# Designing a minibinder against a blue-light sensor

A lone tryptophan, the only one in the target sequence, sits in a loop of the binding site, among strands rich in aromatic side chains and near a run of glutamates. The target is an FAD-dependent sensor of blue light from Flavobacteriaceae, or possibly one domain of it.

Target sequence: MIHAVIYISKADPGFSKGEVKEMLLKAKSYNRTHEITGCILYHKQQFLQLIEGAEKDVRELYRKLVEDNRHHEVTTLFDESSGTRIFPNWAMAFYEFEEEEDSTAHTRLQLDQILEQATISEGNKEAFGVLERSAERLLAQGQHELFNTVRRLFGD

The starting binder had 67 residues, with two helices and a short strand between them.

Starting sequence: MSRLFRALTAAARIFITRALLEDPNLGPKVTVTGDEDEGLSPQARAFIRALEQQVRDVRAALRRRAQ

The predicted pose of the binder on its target:
């Protein structure tokens, strides 16, 4: 029986990318010892994390994570027992985006202008469409709007 | 696909869309760092492909609207 928790949070403002990578090394060691697997996505102080393993171990780790002062606004998106692991061989996968070259302030301003009408691909169109239509509000209103949107799509 | 996989994929799509709205020049490729000595499961590979496709889809939509 595998228990999984998905959550989002905000890193403390002083928490650099290098400090994130050191945190991940420590988490990897802890997770390996407790047969916990998962992944984490990180971008500009935002975390999205999955932890999976035996229920007792996952709940204990999540309690520690919620109490950890290196991040805040921890919001649970998924907390269920069932199924199999998504990352059975990875104590902690860390996903980060590769930056493209020299594309700074101009591109950001153009992005603000584009957001209303983004075209949806063939993938998960329904979920993506909801997110795309709300994208500017998500930027302006922060993590709580992101949580509410995910709950509407996958919660009760 | 499991409820877990669908939930993770949806949450990641939200995360990626928000990241690209804040930083539209993020590349289409996602780098995985971790236990690189062991292979990824079929579900983990499907998840990575979904992330990469999400980046491409959002960038294509943003590029189209900029024209």
């Amino acid at each position: 029986m595998i228990h999984a928790v998905i959550y989002i949070s905000k890193a403390d403002p002083g928490f650099s990318k290098g400090e994130v990578k050191e945190m991940l090394l420590k988490a990897k060691s802890y997770n390996r010892t407790h047969e916990i697997t998962g992944c984490i996505l990180y971008h500009k102080q935002q975390f999205l994390q999955l932890i999976e393993g035996a229920e007792k171990d996952v709940r204990e780790l999540y309690r520690k994570l919620v109490e950890d002062n290196r991040h805040h606004e921890v919001t649970t998106l998924f907390d269920e027992s069932s199924g199999t692991r998504i990352f059975p061989n990875w104590a902690m996968a860390f996903y980060e985006f590769e930056e493209e070259e020299d594309s700074t302030a101009h591109t950001r301003l153009q992005l603000d202008q584009i957001l209303e009408q983004a075209t949806i691909s063939e993938g998960n169109k329904e979920a993506f469409g909801v997110l795309e239509r709300s994208a500017e509000r998500l930027l302006a209103q922060g993590q709580h709007e992101l949580f509410n949107t995910v709950r509407r799509l996958f919660g009760d | 696909m499991s409820r877990l996989f669908r939930a993770l994929t949806a949450a990641a799509r939200i995360f990626i869309t928000r990241a690209l709205l804040e930083d539209p020049n993020l590349g289409p490729k996602v780098t995985v760092t971790g236990d690189e000595d062991e292979g990824l499961s079929p579900q983990a590979r499907a998840f990575i492909r979904a992330l990469e496709q999400q980046v491409r889809d959002v960038r294509a939509a943003l590029r189209r609207r900029a024209q």

All structures and binding effects described here were predicted by computer, and none was measured at the bench. Each candidate was made from, and compared with, the best design so far, called the parent sequence.

## 1. Ala19→Asp and Thr33→Arg

With Ala19→Asp and Thr33→Arg made together, predicted recognition of the target deteriorated sharply. Ala19, in the first helix, had rested against target His43, while Thr33, in the strand, had packed on target Phe94 and hydrogen-bonded to its backbone. The candidate had no reliable placement on the target. Either new charge may have been unwelcome, and the pair was discarded.

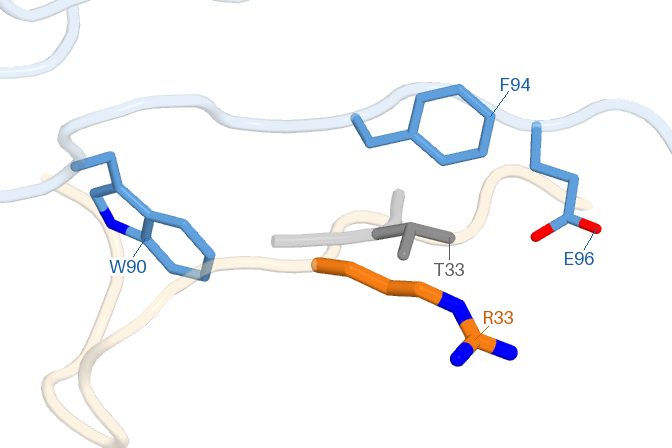
Thr33→Arg near target Trp90, Phe94 and Glu96, with the old side chain gray, the new one orange and target residues blue. Dashes in these pictures mark polar contacts in a single prediction; the description keeps to bonds found in a majority of the models.

## 2. Glu38→Trp and Leu51→Tyr

Glu38→Trp with Leu51→Tyr appeared detrimental to predicted binding. Loop position 38 still touched target Asn89, but position 51, in the second helix, traded target Tyr95 for Leu41 and Phe97. The binder shifted, and its Ile16 and Val30 lost contact with Phe97. The larger tyrosine may have crowded this patch, though the tryptophan could also have contributed. Neither was kept.

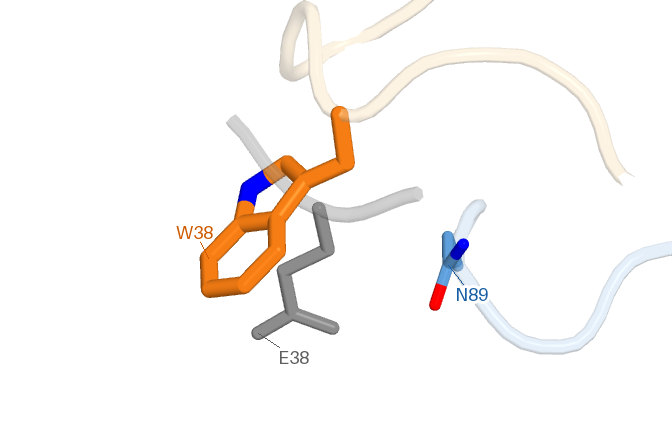
Glu38→Trp beside target Asn89.

## 3. Thr33→Ser

Compared with the parent sequence, the binder carrying Thr33→Ser showed a gain in predicted affinity. Serine, one methyl group smaller, kept the backbone hydrogen bond to target Phe94 but no longer packed against it. Elsewhere, binder Glu22 and Asp23 gained hydrogen bonds to target Gln46 and His43, while some first-helix packing was lost. The smaller residue perhaps let the binder settle differently. This became the parent sequence.

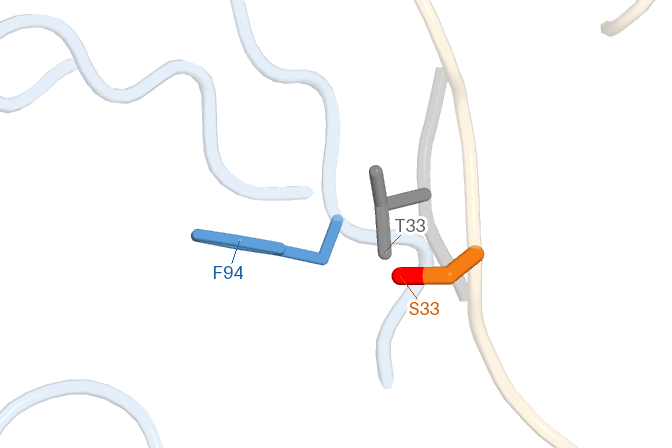
Thr33→Ser beside target Phe94.

## 4. Lys29→Met and Phe47→Asn

The variant combining Lys29→Met and Phe47→Asn behaved in the prediction as a severely compromised binder. Loop residue Lys29 had made backbone and packing contacts with target Glu98, and Phe47, in the second helix, had lain against target Leu41 and Tyr95. No dependable bound arrangement remained. Losing an aromatic ring from a hydrophobic patch was a plausible cause, but so was losing a positive charge beside a glutamate. Both substitutions were dropped.

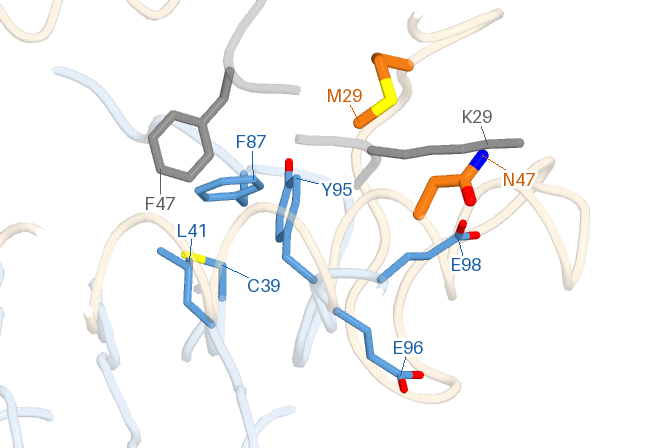
Lys29→Met and Phe47→Asn laid onto the earlier design's pose, near target Leu41, Tyr95 and Glu98.

## 5. Phe15→Ile and Asp37→Glu

Once Phe15→Ile and Asp37→Glu were introduced, binding was expected to fall far below that of the parent sequence. Phe15, in the first helix, had reached target Leu41, Tyr42, His43, Gln46, Phe47, Leu48 and Phe97. Isoleucine retained only Leu41, Gln46 and Leu48, and the binder moved. Loop position 37 had no lasting target contact in either form, so I suspected the missing ring, without being able to isolate it. The candidate was set aside.

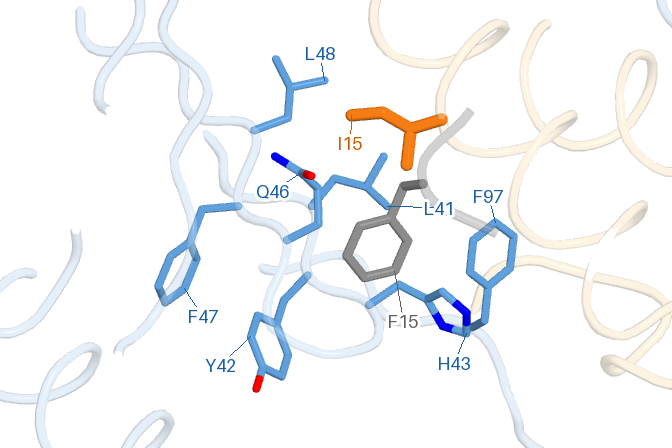
Phe15→Ile among target Leu41, Tyr42, His43, Gln46, Phe47, Leu48 and Phe97.

## 6. Arg13→Thr

As I read the prediction, Arg13→Thr made little difference to binding. Both side chains packed against target Phe154 from the first helix, suggesting that this contact needed neither arginine's length nor its charge. The parent sequence stood.

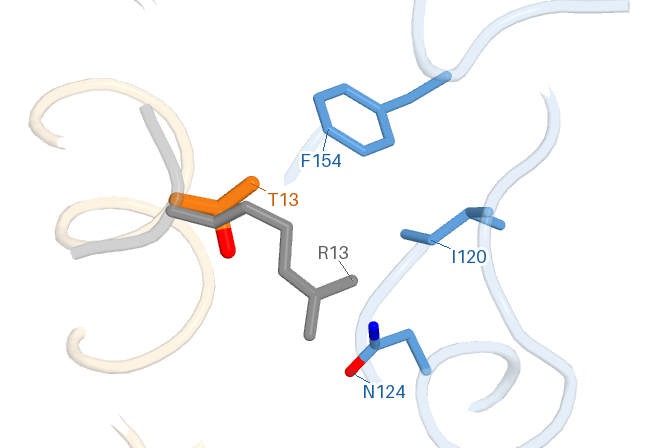
Arg13→Thr near target Ile120, Asn124 and Phe154.

## 7. Leu21→Val

When Leu21→Val was made, predicted recognition of the target deteriorated. Leu21, late in the first helix, had no consistent target contact in this parent sequence, and valine only grazed target Ala127. Neighboring Glu22 lost its hydrogen bond to target Gln46. The contacts offered little explanation, although β-branched valine generally suits helices less well than leucine. Leucine stayed.

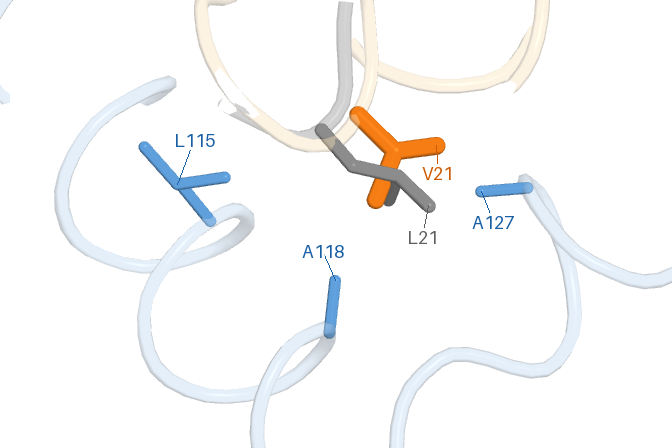
Leu21→Val near target Leu115, Ala118 and Ala127, with the old binder laid onto the new pose.

## 8. Ala44→Glu

Ala44→Glu appeared harmful to modelled binding. Ala44, in the second helix, had nestled against target Phe87 and Trp90, with a backbone hydrogen bond to target Tyr95. Glutamate kept the Phe87 contact and hydrogen-bonded to Trp90, but lost the bond to Tyr95. Placing a carboxylate among aromatic rings probably cost more than the new bond repaid, and it was not retained.

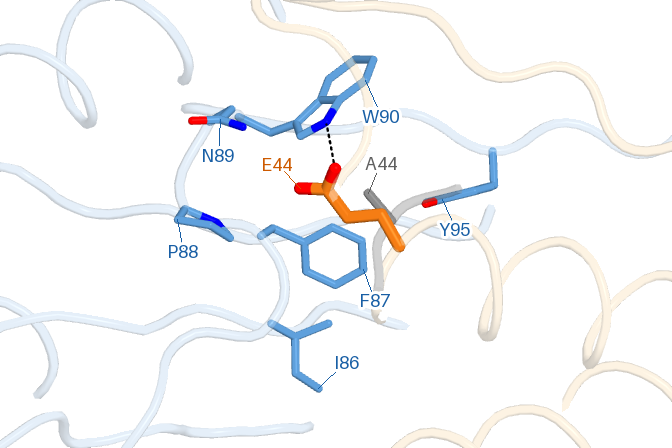
Ala44→Glu near target Phe87, Trp90 and Tyr95.

## 9. Ile48→Tyr and Arg65→Ser

Relative to the parent sequence, the binder carrying Ile48→Tyr and Arg65→Ser showed a loss of predicted affinity. Both positions lay in the second helix. Tyr48 still packed on target Tyr95, while position 65 exchanged target Ala118 and Thr119 for Gly123. Binder Leu8 also parted from target Ile86 and Phe87, and binder Phe15 from target Phe97. Either substitution could have disturbed that packing, and neither went forward.

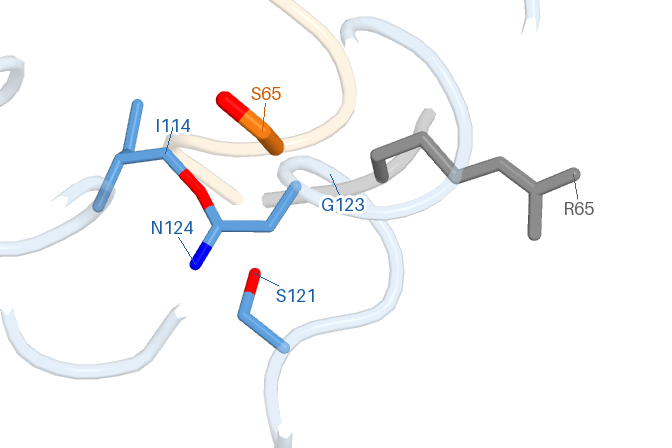
Arg65→Ser near target Ile114, Ser121, Gly123 and Asn124, with the old binder laid onto the new pose.

## 10. Ala12→Ser and Asn25→Lys

The variant with Ala12→Ser and Asn25→Lys behaved as an improved binder in the prediction. Position 12, in the first helix, still only brushed target Leu41 and Leu48, and loop position 25 kept its backbone hydrogen bond to target Glu100. Lysine may have complemented this acidic loop, but the contacts did not explain the gain or show which substitution mattered. Both entered the parent sequence.

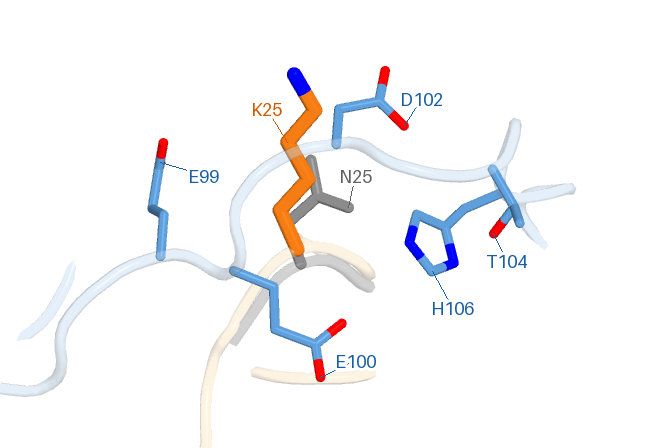
Asn25→Lys near target Glu99, Glu100, Asp102 and His106.

## 11. Arg13→Gln

With Arg13→Gln in place, binding was expected to stay about level with the parent sequence. Glutamine gave up arginine's packing on target Phe154 and found no stable replacement, which suggested that the contact contributed little. The substitution was not adopted.

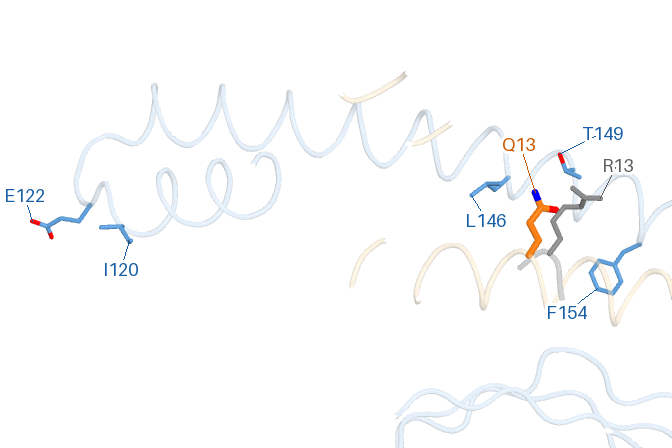
Arg13→Gln near target Ile120, Glu122 and Phe154.

## 12. Asp57→Glu

To my eye, Asp57→Glu was a non-event for predicted binding. Asp57, in the second helix, had no persistent target contact, whereas the longer glutamate reached target Ile120. An acid touching a hydrophobic side chain presumably offered little, and aspartate remained.

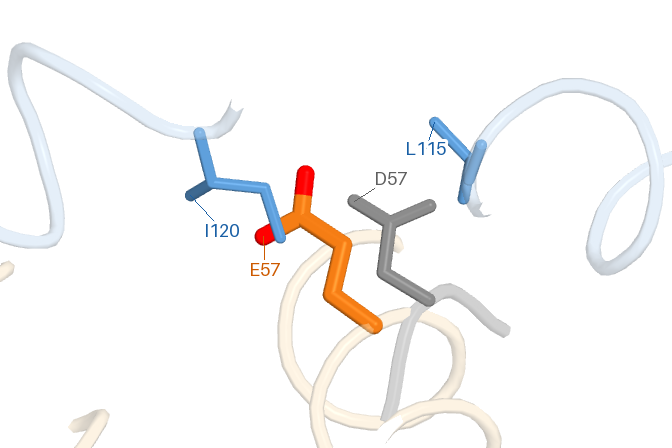
Asp57→Glu near target Leu115 and Ile120.

## 13. Arg13→Gln and Ala19→Leu

When Arg13→Gln and Ala19→Leu were made together, predicted recognition continued essentially unaltered. Gln13 touched target Phe154 this time. Leucine packed on target His43, Gln46 and Phe97, where alanine had only skimmed the first two. However, binder Phe15 lost target Tyr42 and His43, so the new packing may simply have displaced the old. The parent sequence was kept.

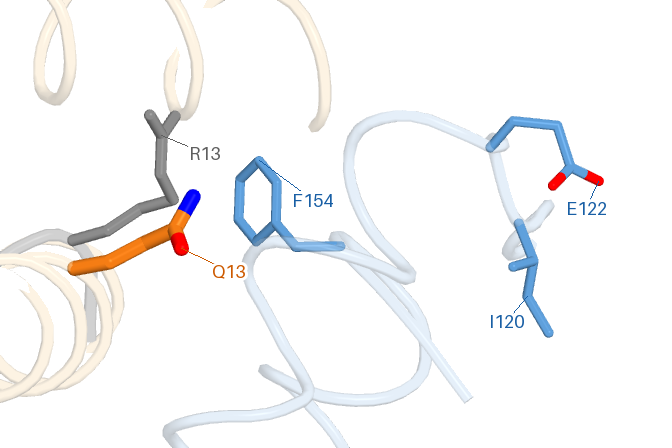
Arg13→Gln near target Ile120, Glu122 and Phe154.

## 14. Arg13→Asn and Lys25→Arg

Arg13→Asn with Lys25→Arg appeared inconsequential for computed binding. Asn13 lost contact with target Phe154. Arg25 kept the backbone bond to target Glu100 and added a salt bridge to target Glu99, but also approached the positive charge of target Lys44. Attraction and repulsion may have cancelled, and neither substitution was carried forward.

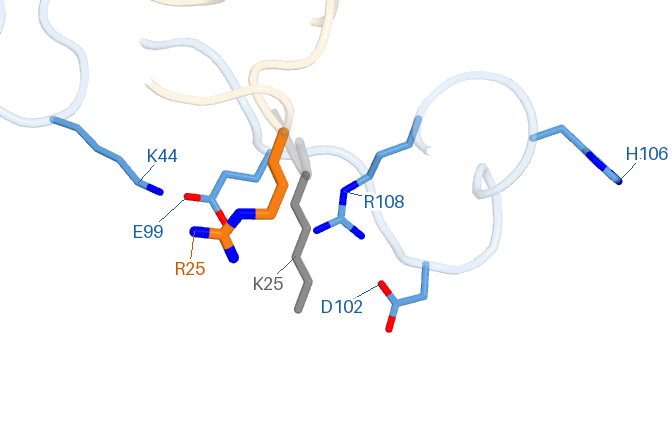
Lys25→Arg near target Lys44, Glu99, Asp102 and Arg108.

## 15. Ile14→Trp

Against the parent sequence, the binder carrying Ile14→Trp showed a large loss of predicted affinity. Ile14, in the first helix, had fitted against target Leu131, Leu146 and Val150. Tryptophan kept the latter two and reached Ile8 and Leu138, but binder Glu22 lost its salt bridge to target Lys10, and binder Ala44 its bond to target Tyr95. The ring was probably too bulky for the binder to seat as before. Isoleucine stayed.

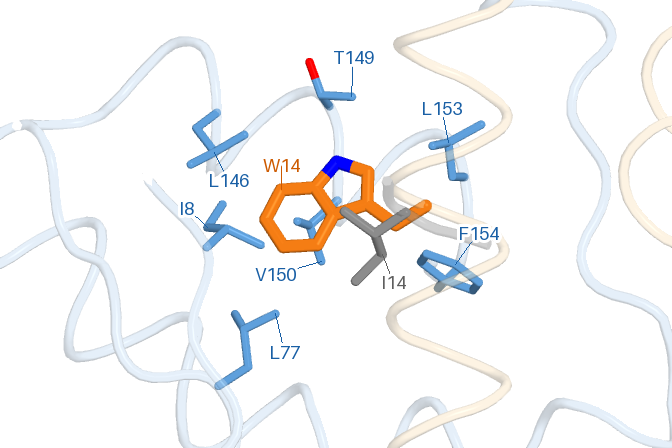
Ile14→Trp among target Ile8, Leu146, Val150 and Phe154.

## 16. Leu26→Lys

Variant Leu26→Lys behaved as a much weaker binder in the prediction. From its loop, Leu26 had packed on target His43 and Phe97. Lysine left both for target Glu99, and the hydrogen bonds from binder Arg18 to target Gln46 and binder Asp23 to target His43 disappeared. Despite the nearby acids, this position seemed to need a hydrophobic anchor, and leucine was retained.

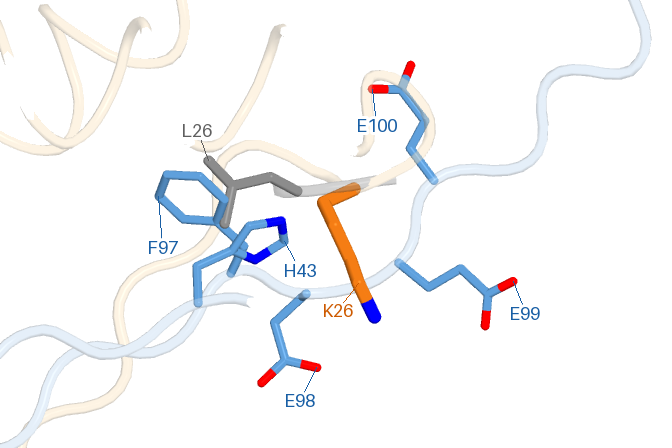
Leu26→Lys near target His43, Phe97 and Glu99, with the old binder laid onto the new pose.

## 17. Ser41→Val

Once Ser41→Val was introduced, binding was expected to remain close to that of the parent sequence. The loop serine had lightly touched target Trp90, while valine packed on both Trp90 and Asn89. Lost contacts elsewhere, including binder Phe47 with target Leu41, may have offset this. Serine was kept.

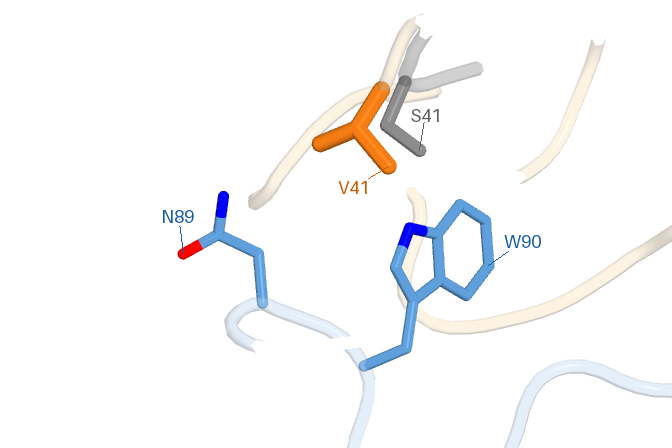
Ser41→Val beside target Asn89 and Trp90.

## 18. Ala44→Ile

The way I saw it, Ala44→Ile was neutral for predicted binding. Isoleucine packed on target Phe87 and Trp90 in place of alanine's backbone bond to target Tyr95. Since this larger residue was tolerated, glutamate's earlier penalty probably reflected charge more than size. The parent sequence was unchanged.

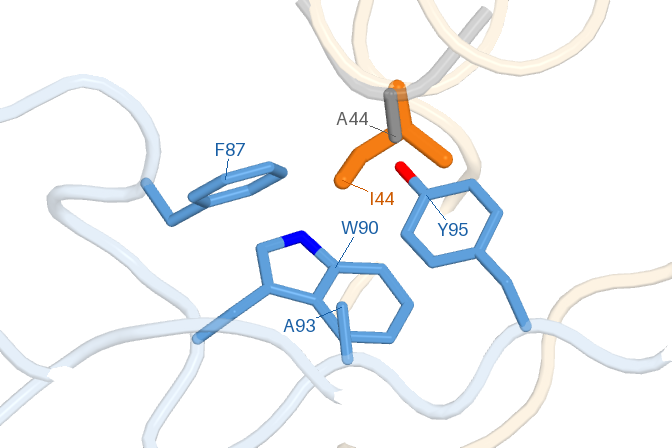
Ala44→Ile among target Phe87, Trp90, Ala93 and Tyr95.

## What the predictions favor

The best design was candidate 10, carrying Ala12→Ser, Asn25→Lys and Thr33→Ser. Its predicted binding was far better than the starting design's, and its interface was modelled with confidence.

Final sequence: MSRLFRALTAASRIFITRALLEDPKLGPKVTVSGDEDEGLSPQARAFIRALEQQVRDVRAALRRRAQ

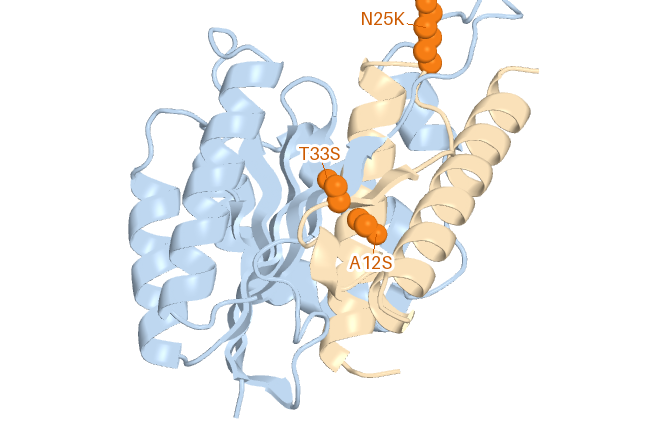
The final complex, with the target pale blue, the binder pale orange and side chains that differ from the start as orange spheres.

The predictions favored a well-fitted hydrophobic core. In the first helix, binder Leu4 and Leu8 covered target Phe78, Ile86 and Leu50, while a medium aliphatic residue at 14 met target Leu131, Leu146 and Val150. Binder Leu26 anchored the loop on target His43 and Phe97. Aromatic residues at binder 15 and 47 and leucine at 51 converged around target Leu41, Tyr95 and Phe97, although these were only changed in paired substitutions.

Along the binder strand and its preceding loop, backbone hydrogen bonds ran beside target Phe94 to Glu100. Serine was preferred to threonine at binder 33, and a basic residue at 25 was compatible with the acidic loop. Binder position 13 accepted several polar residues, while extra packing at 19, 41, 44 or 57 brought no clear predicted gain.

The predictions argued against tryptophan's bulk at binder 14, valine at 21, and charged residues at 26 or 44, where the target presented aromatic rings that seemed to want nonpolar partners.